A tryptophan near the N-terminus of the target, uracil-DNA glycosylase from Francisella tularensis, marks one end of a largely helical site that mixes phenylalanines and leucines with lysines and acidic residues. The binder is a 63-residue minibinder that meets this surface with its second and third helices. Every structure and binding outcome here comes from computation, and none has been measured.

Target sequence: MTWSDILAEEKQKPYFKQILDFLACESAKGKVIFPTKENIFNAFKYTELDNLKVVILGQDPYHNYNQAHGLAFSVQKGVDIPPSLQNIYKELARSIPEFKTPNHGYLVDWAKQGVFLLNTTLTVEAHKANSHKDIGWETFTDTVINKISENKHNVVFMLWGSHARKKKVLIDSSRHLILESTHPSPLSAHRGFLGCNHFVDCNKYLIEKKDQKIDWNLLC

Starting binder: LRELRRGFELRGKRGEVVPPRVIDYFFTLVEVLSEEFGSTEEEDEEYLYELIESYLERKRRER

Co-folded model of the target and the binder:
Amino acid sequence: MTWSDILAEEKQKPYFKQILDFLACESAKGKVIFPTKENIFNAFKYTELDNLKVVILGQDPYHNYNQAHGLAFSVQKGVDIPPSLQNIYKELARSIPEFKTPNHGYLVDWAKQGVFLLNTTLTVEAHKANSHKDIGWETFTDTVINKISENKHNVVFMLWGSHARKKKVLIDSSRHLILESTHPSPLSAHRGFLGCNHFVDCNKYLIEKKDQKIDWNLLC
Amino acid sequence: LRELRRGFELRGKRGEVVPPRVIDYFFTLVEVLSEEFGSTEEEDEEYLYELIESYLERKRRER
């Protein structure tokens, strides 16, 4: 089963074409959009549907130059690790004794293991956080979340913060594991995310369901 | 699709000029969507023309 099997018709819907038209129009006006057009759908590229084991939701891409490359929370190599990802690494280091905190924030090795790093909004105008939240991306990504829930079993959904937690209604909790906490942002991480144990609980669940656990270590 | 990109230099269905940056943006998106969500070259060509015509329709309304 592939992304094409569950999403091929979605790209044909008028709202989806309007998203693409909006992006082309804004680019033609000289606005800078992140990530680059080649990378907008990288979450789907790096995590095939049959290999998908975990969904981690982000909100929208990083809005500064050289950061976003199409995976939630991930930054390109050579870029400073953002504060939320630093707190993700702190929770990993606290809960997994063998975890080695990397010197980069490039999360492609997680994605290739089946960690679907999906922002609910897939583009952003440079320096304008949440600027594309209302162009229709959430209609598309809500459909993606629902299609994963309907077509797979035993997936772990990590929902961090109120925006992500609202997506719980799209997920069949009888078929999947839903793990909720506060957001890893420095503003909220101490109120629940640090200490949440999600990466350990994820691997316990995957092993219980006779699936491969995630190696959360990242190589250089 | 690359062969189409070279031949598709600036025209909508009614002969309208389409900015090169818009054409490049749509070609790249169609290529990425084809790779990730599957389609034939014929389906990609049709989809590209639909996107171009949608853009031109928006431009006609904006004046």

Each step edits the binder and is compared with the template, the best design up to that point.

## Step 1: L33S/Y47R

L33S/Y47R is predicted to be severely damaging. In the template, Leu33 on helix 2 rests against the target's Phe16 and Phe41. Tyr47 on helix 3 lies among target Lys11, Gln12, Lys17 and Leu20, hydrogen bonding to the Lys11 backbone. The variant has no reliable placement. Serine removes nonpolar bulk and arginine brings positive charge near lysines, so either could be responsible.

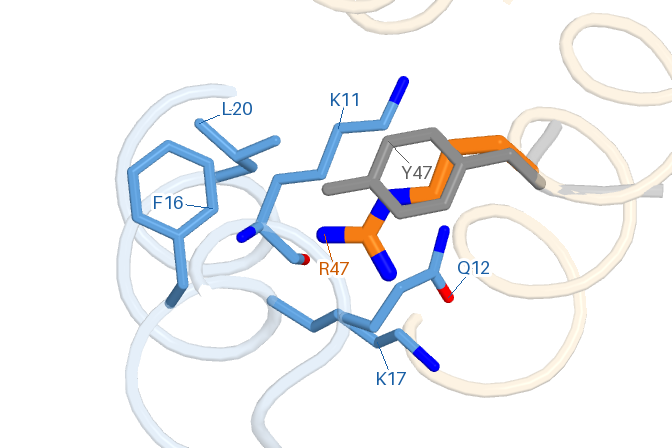
Y47R, overlaid on the template's pose near target Lys11, Lys17 and Leu20, with the old side chain gray, the new one orange and target residues blue. Only one of the repeated predictions is pictured each time, with dashes for its possible hydrogen bonds; the description keeps to bonds found in a majority of the models.

## Step 2: F37L

The predicted effect of F37L is negative. The binder's Phe37, on helix 2, nestles among target Trp3, Leu7, Phe41, Phe44 and Phe140, while its backbone hydrogen bonds to Ser4. With leucine the binding mode becomes uncertain, suggesting that this aromatic cluster needs a larger, flatter partner.

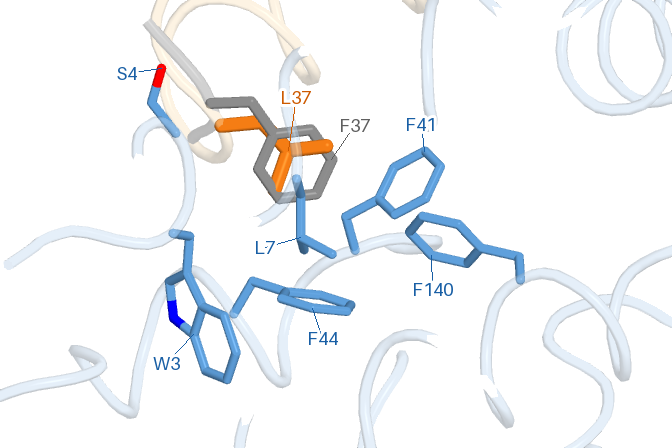
F37L among target Trp3, Leu7, Phe41, Phe44 and Phe140.

## Step 3: R58Q

R58Q is predicted to be damaging. Arg58, on binder helix 3, forms a salt bridge with target Asp21 and touches Cys25. The shorter, neutral glutamine keeps no lasting contact. The binder's Ser54 gains a hydrogen bond to that aspartate, apparently too little to replace the ion pair.

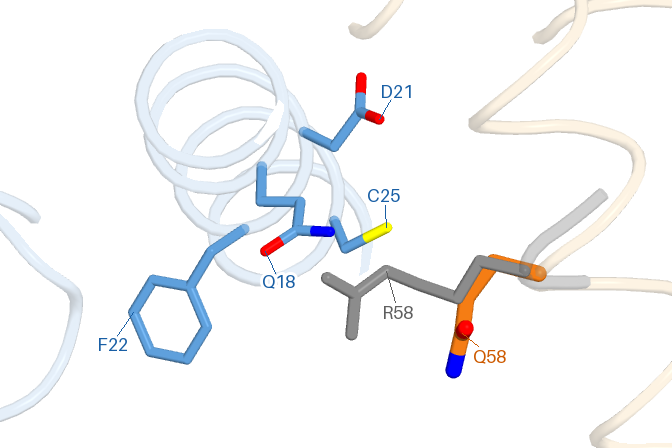
R58Q beside target Asp21 and Cys25.

## Step 4: Y25A/Y47F

For Y25A/Y47F, the predicted effect is strongly negative. The binder's Tyr25, on helix 2, spans target Leu23, Ala24, Ser27 and Lys37, a surface alanine cannot cover. Phenylalanine at 47 keeps the ring but cannot hydrogen bond to the target's Lys11 backbone. No dependable complex emerges, and this step alone cannot separate the two losses.

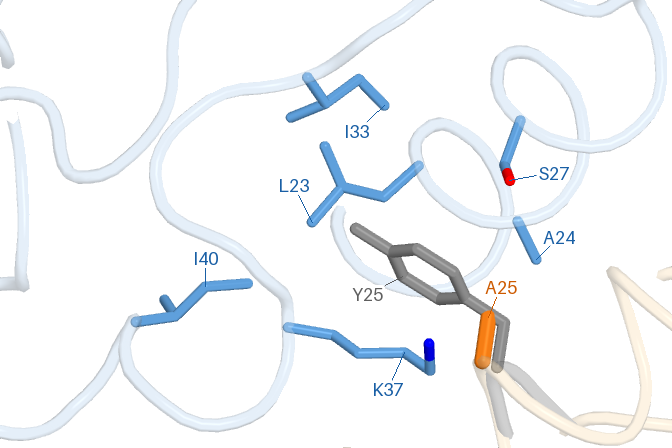
Y25A, overlaid on the template's pose, near target Leu23, Ala24, Ser27 and Lys37.

## Step 5: Y25L/S54N

Y25L/S54N is predicted to be highly damaging. Leucine replaces the binder's Tyr25 ring with a shorter, branched group, while asparagine enlarges Ser54, which only grazes target Asp21. The variant finds no convincing pose. Tyrosine's broader contacts make it the likelier loss, though neither edit is tested alone.

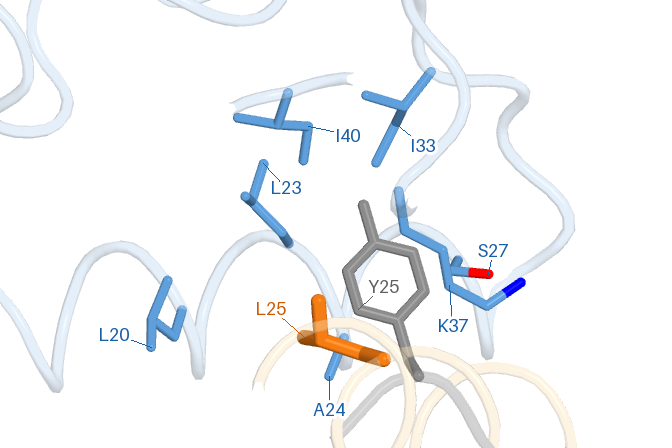
Y25L, overlaid on the template's pose, near target Leu23, Ala24, Ser27 and Lys37.

## Step 6: Y25R/L33M

The pair Y25R/L33M has a sharply negative predicted effect. Arginine would put positive charge where the binder's Tyr25 meets target Lys37, and methionine would put a more flexible chain against target Phe16 and Phe41. Either might explain why this binder cannot be placed with confidence.

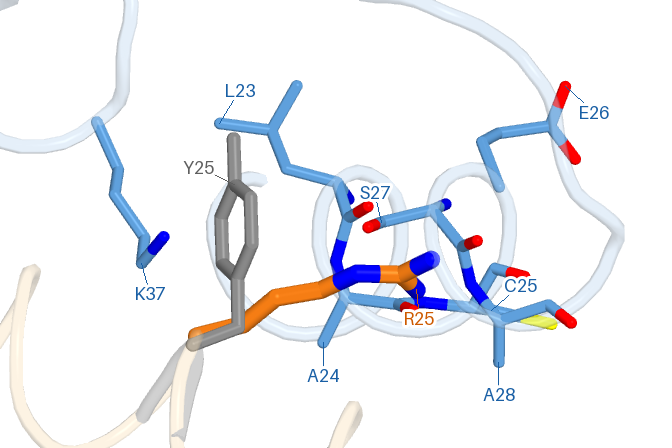
Y25R, overlaid on the template's pose, near target Ala24, Ser27 and Lys37.

## Step 7: R21V/Y47F

R21V/Y47F is predicted to be advantageous and becomes the template. On helix 2, Arg21's hydrogen bond to the target's Ala28 backbone gives way to valine packing against Ser27 and Ala28. Phe47 loses the hydrogen bond to target Lys11 and the Gln12 contact, but stays against Lys11, Lys17 and Leu20 and reaches Phe16.

Elsewhere, the binder's Glu50 settles against target Lys17 and Ser54 hydrogen bonds to Asp21, while Arg58 packs less closely on that aspartate. Better nonpolar fit may explain the gain, but neither edit can take sole credit. Since Y47F is acceptable here, Y25A is the likelier cause in step 4.

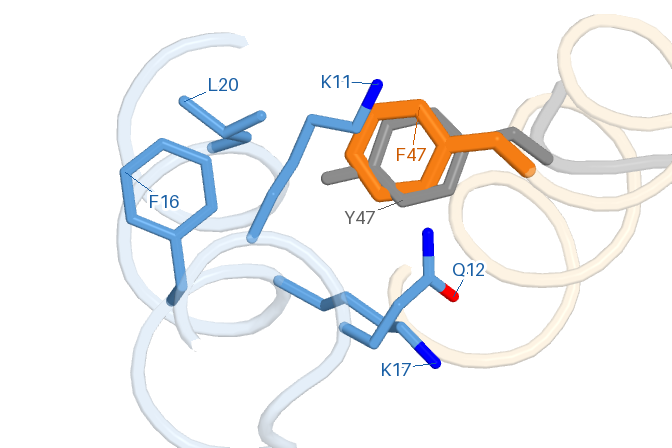
Y47F among target Lys11, Phe16, Lys17 and Leu20.

## Step 8: T28Q

T28Q is predicted to be very damaging. Thr28, on binder helix 2, fits against target Lys37 and Glu38, whereas glutamine touches only the lysine. The binder also loses Asp24's salt bridge to that lysine and Phe37's contact with target Phe140. The longer side chain may disturb how the whole helix sits.

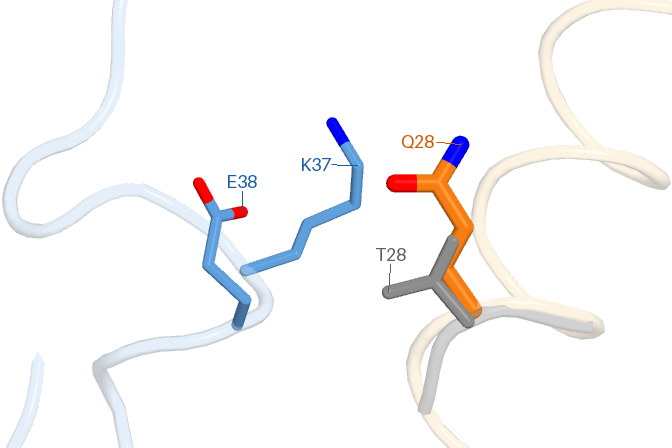
T28Q beside target Lys37 and Glu38.

## Step 9: F26L

With F26L the predicted effect is positive, and the edit joins the template. Phe26, on binder helix 2, lies against target Asp21 and Ala24. Leucine keeps the alanine and exchanges the aspartate for Leu20, plausibly a better partner for a hydrocarbon side chain.

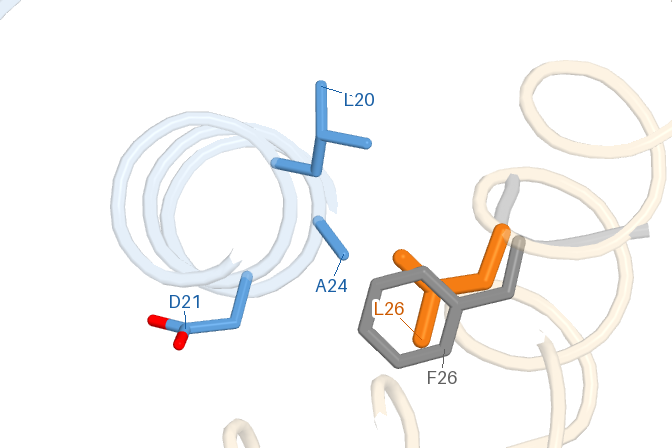
F26L near target Leu20, Asp21 and Ala24.

## Step 10: K59A

K59A is predicted to be tolerated, with no real gain, so the template stands. Lys59, on binder helix 3, only brushes target Cys25, and alanine makes no persistent contact. The binder's Arg58 regains packing against target Asp21 while Val22 leaves Ala24. The lysine appears to contribute little.

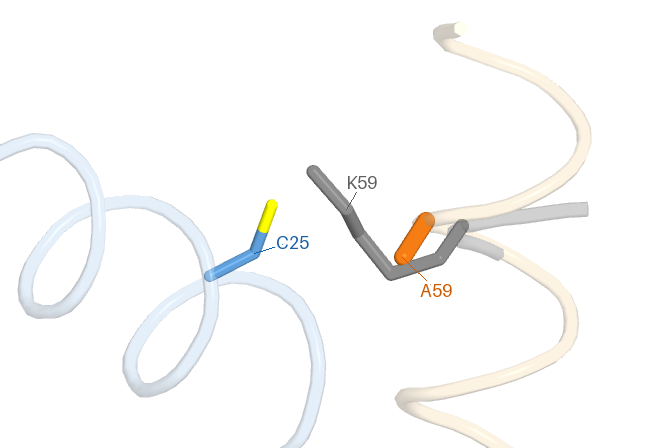
K59A near target Cys25.

## Step 11: Y25F

Y25F is predicted to be damaging. The ring still meets target Leu23, Ala24, Ser27 and Lys37, but the binder's Val22 loses target Ala24 and Leu26 loses Leu20. The tyrosine hydroxyl may help position the helix, although no hydrogen bond in the template accounts for this.

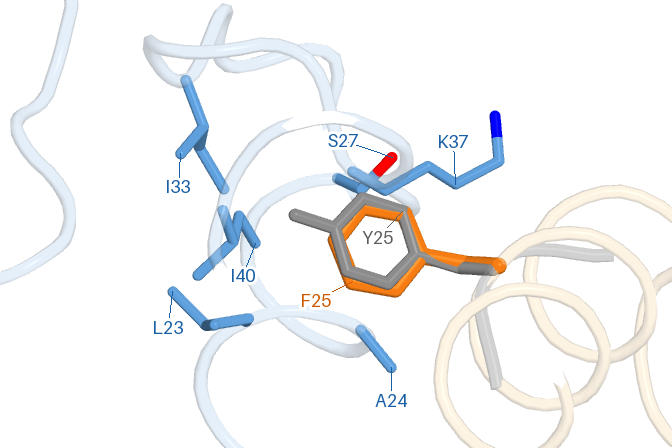
Y25F against target Leu23, Ala24, Ser27 and Lys37.

## Step 12: L29I

The predicted effect of L29I is neutral, and the edit is not kept. Leu29, midway along binder helix 2, contacts target Leu20. Isoleucine preserves this and also touches Lys37, suggesting that either aliphatic shape serves.

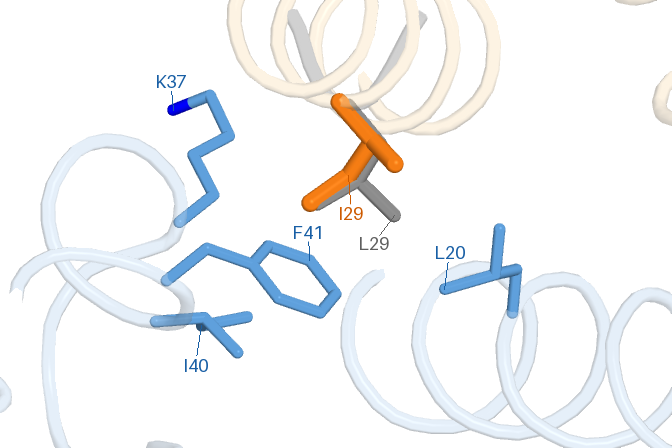
L29I near target Leu20 and Lys37.

## Step 13: V21E

V21E is predicted to be tolerated, leaving the template unchanged. Valine and glutamate both touch target Ala28. This position at the edge of the interface probably has enough solvent exposure to accommodate a charge.

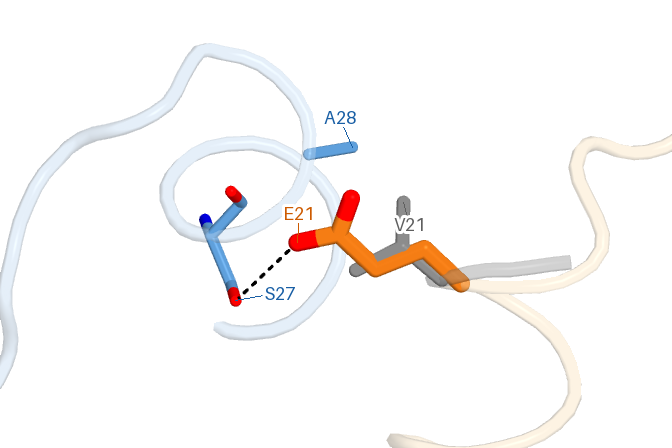
V21E beside target Ser27 and Ala28.

## Step 14: T28K/S54K

T28K/S54K has a strongly negative predicted effect. One lysine replaces the binder's compact Thr28 beside target Lys37 and Glu38, and the other removes Ser54's hydrogen bond to target Asp21. Despite the nearby acids, no trustworthy pose results. Crowding or repulsion from target lysines could be the cause at either position.

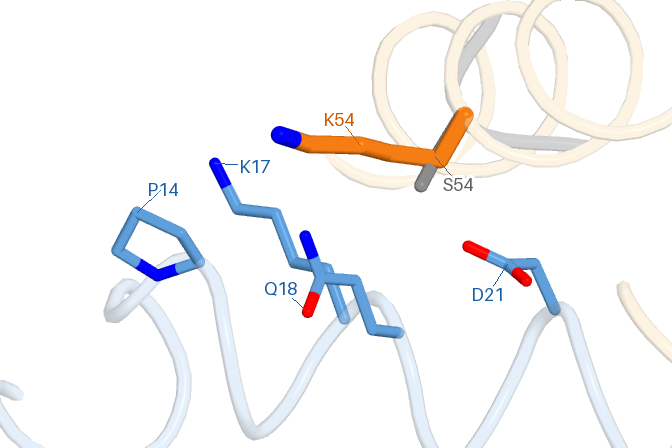
S54K, overlaid on the template's pose, near target Lys17, Gln18 and Asp21.

## Step 15: D44M

D44M is predicted to be damaging. Asp44, on binder helix 3, has only a glancing contact with target Lys11. Methionine makes no stable contact, though the binder's Ser39 gains a hydrogen bond to that lysine. The contacts do not explain the decline, but losing negative charge near a lysine may matter.

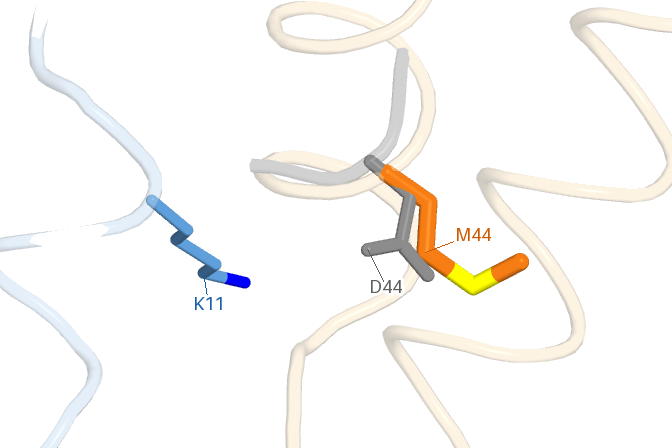
D44M near target Lys11.

## Step 16: E36I

E36I is predicted to be advantageous and is carried forward. Glu36, on binder helix 2, leans on target Phe44 and Lys45 without a salt bridge. Isoleucine leaves the lysine and engages Trp3, Phe41 and Phe44. The neighbouring binder residue, Phe37, gives up target Phe44 and Phe140 and gains Lys11. Covering aromatic rings with hydrocarbon instead of a charged side chain probably explains the benefit.

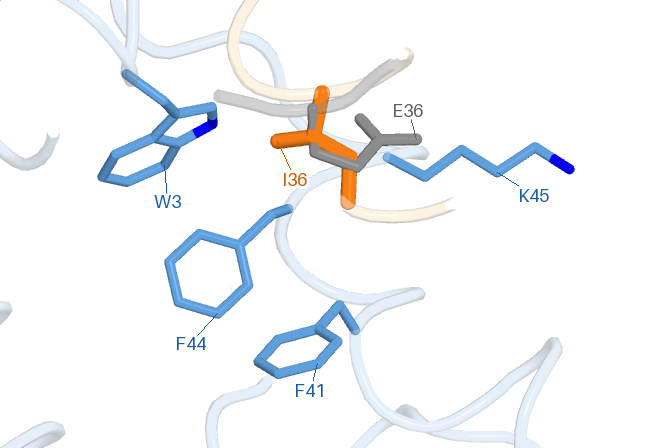
E36I among target Trp3, Phe41, Phe44 and Lys45.

## What the target wants

The best design carries R21V/F26L/E36I/Y47F. It is predicted to bind far better than the starting binder, with a confidently modelled interface.

Final binder: LRELRRGFELRGKRGEVVPPVVIDYLFTLVEVLSEIFGSTEEEDEEFLYELIESYLERKRRER

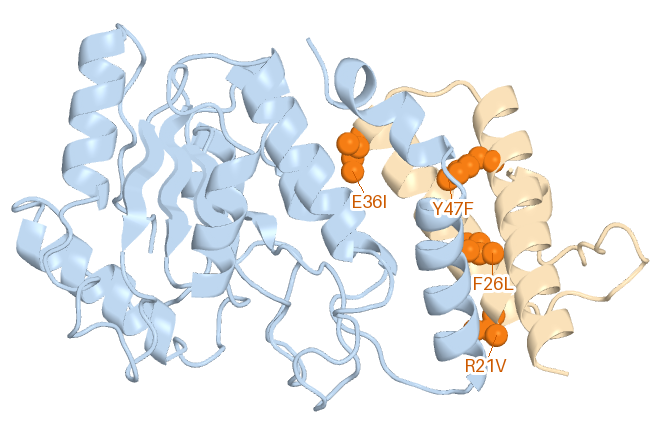
The final complex, with the target pale blue, the binder pale orange and side chains that differ from the start as orange spheres.

The predictions favor nonpolar coverage of two target patches. The aromatic cluster around Trp3 and Phe41 takes the binder's Ile36 and Phe37, with Val32 and Leu33 alongside. Target Leu20 takes the binder's Leu26, Phe47, Leu51 and either leucine or isoleucine at 29. Binder position 25 prefers tyrosine even to phenylalanine, and position 28 suits compact threonine.

Around these patches, the predictions favor complementary charges. The binder's Arg58 pairs with target Asp21, supported by Ser54, and Asp44 is worth keeping near target Lys11. The binder's Asp24, Glu50 and Glu62 pair with target Lys37, Lys17 and Lys29 respectively, though none is edited here. Binder positions 21 and 59 allow some freedom.

The changes to avoid are shrinking the binder's Phe37, replacing Tyr25, lengthening Thr28, and removing the charge of Arg58 or Asp44.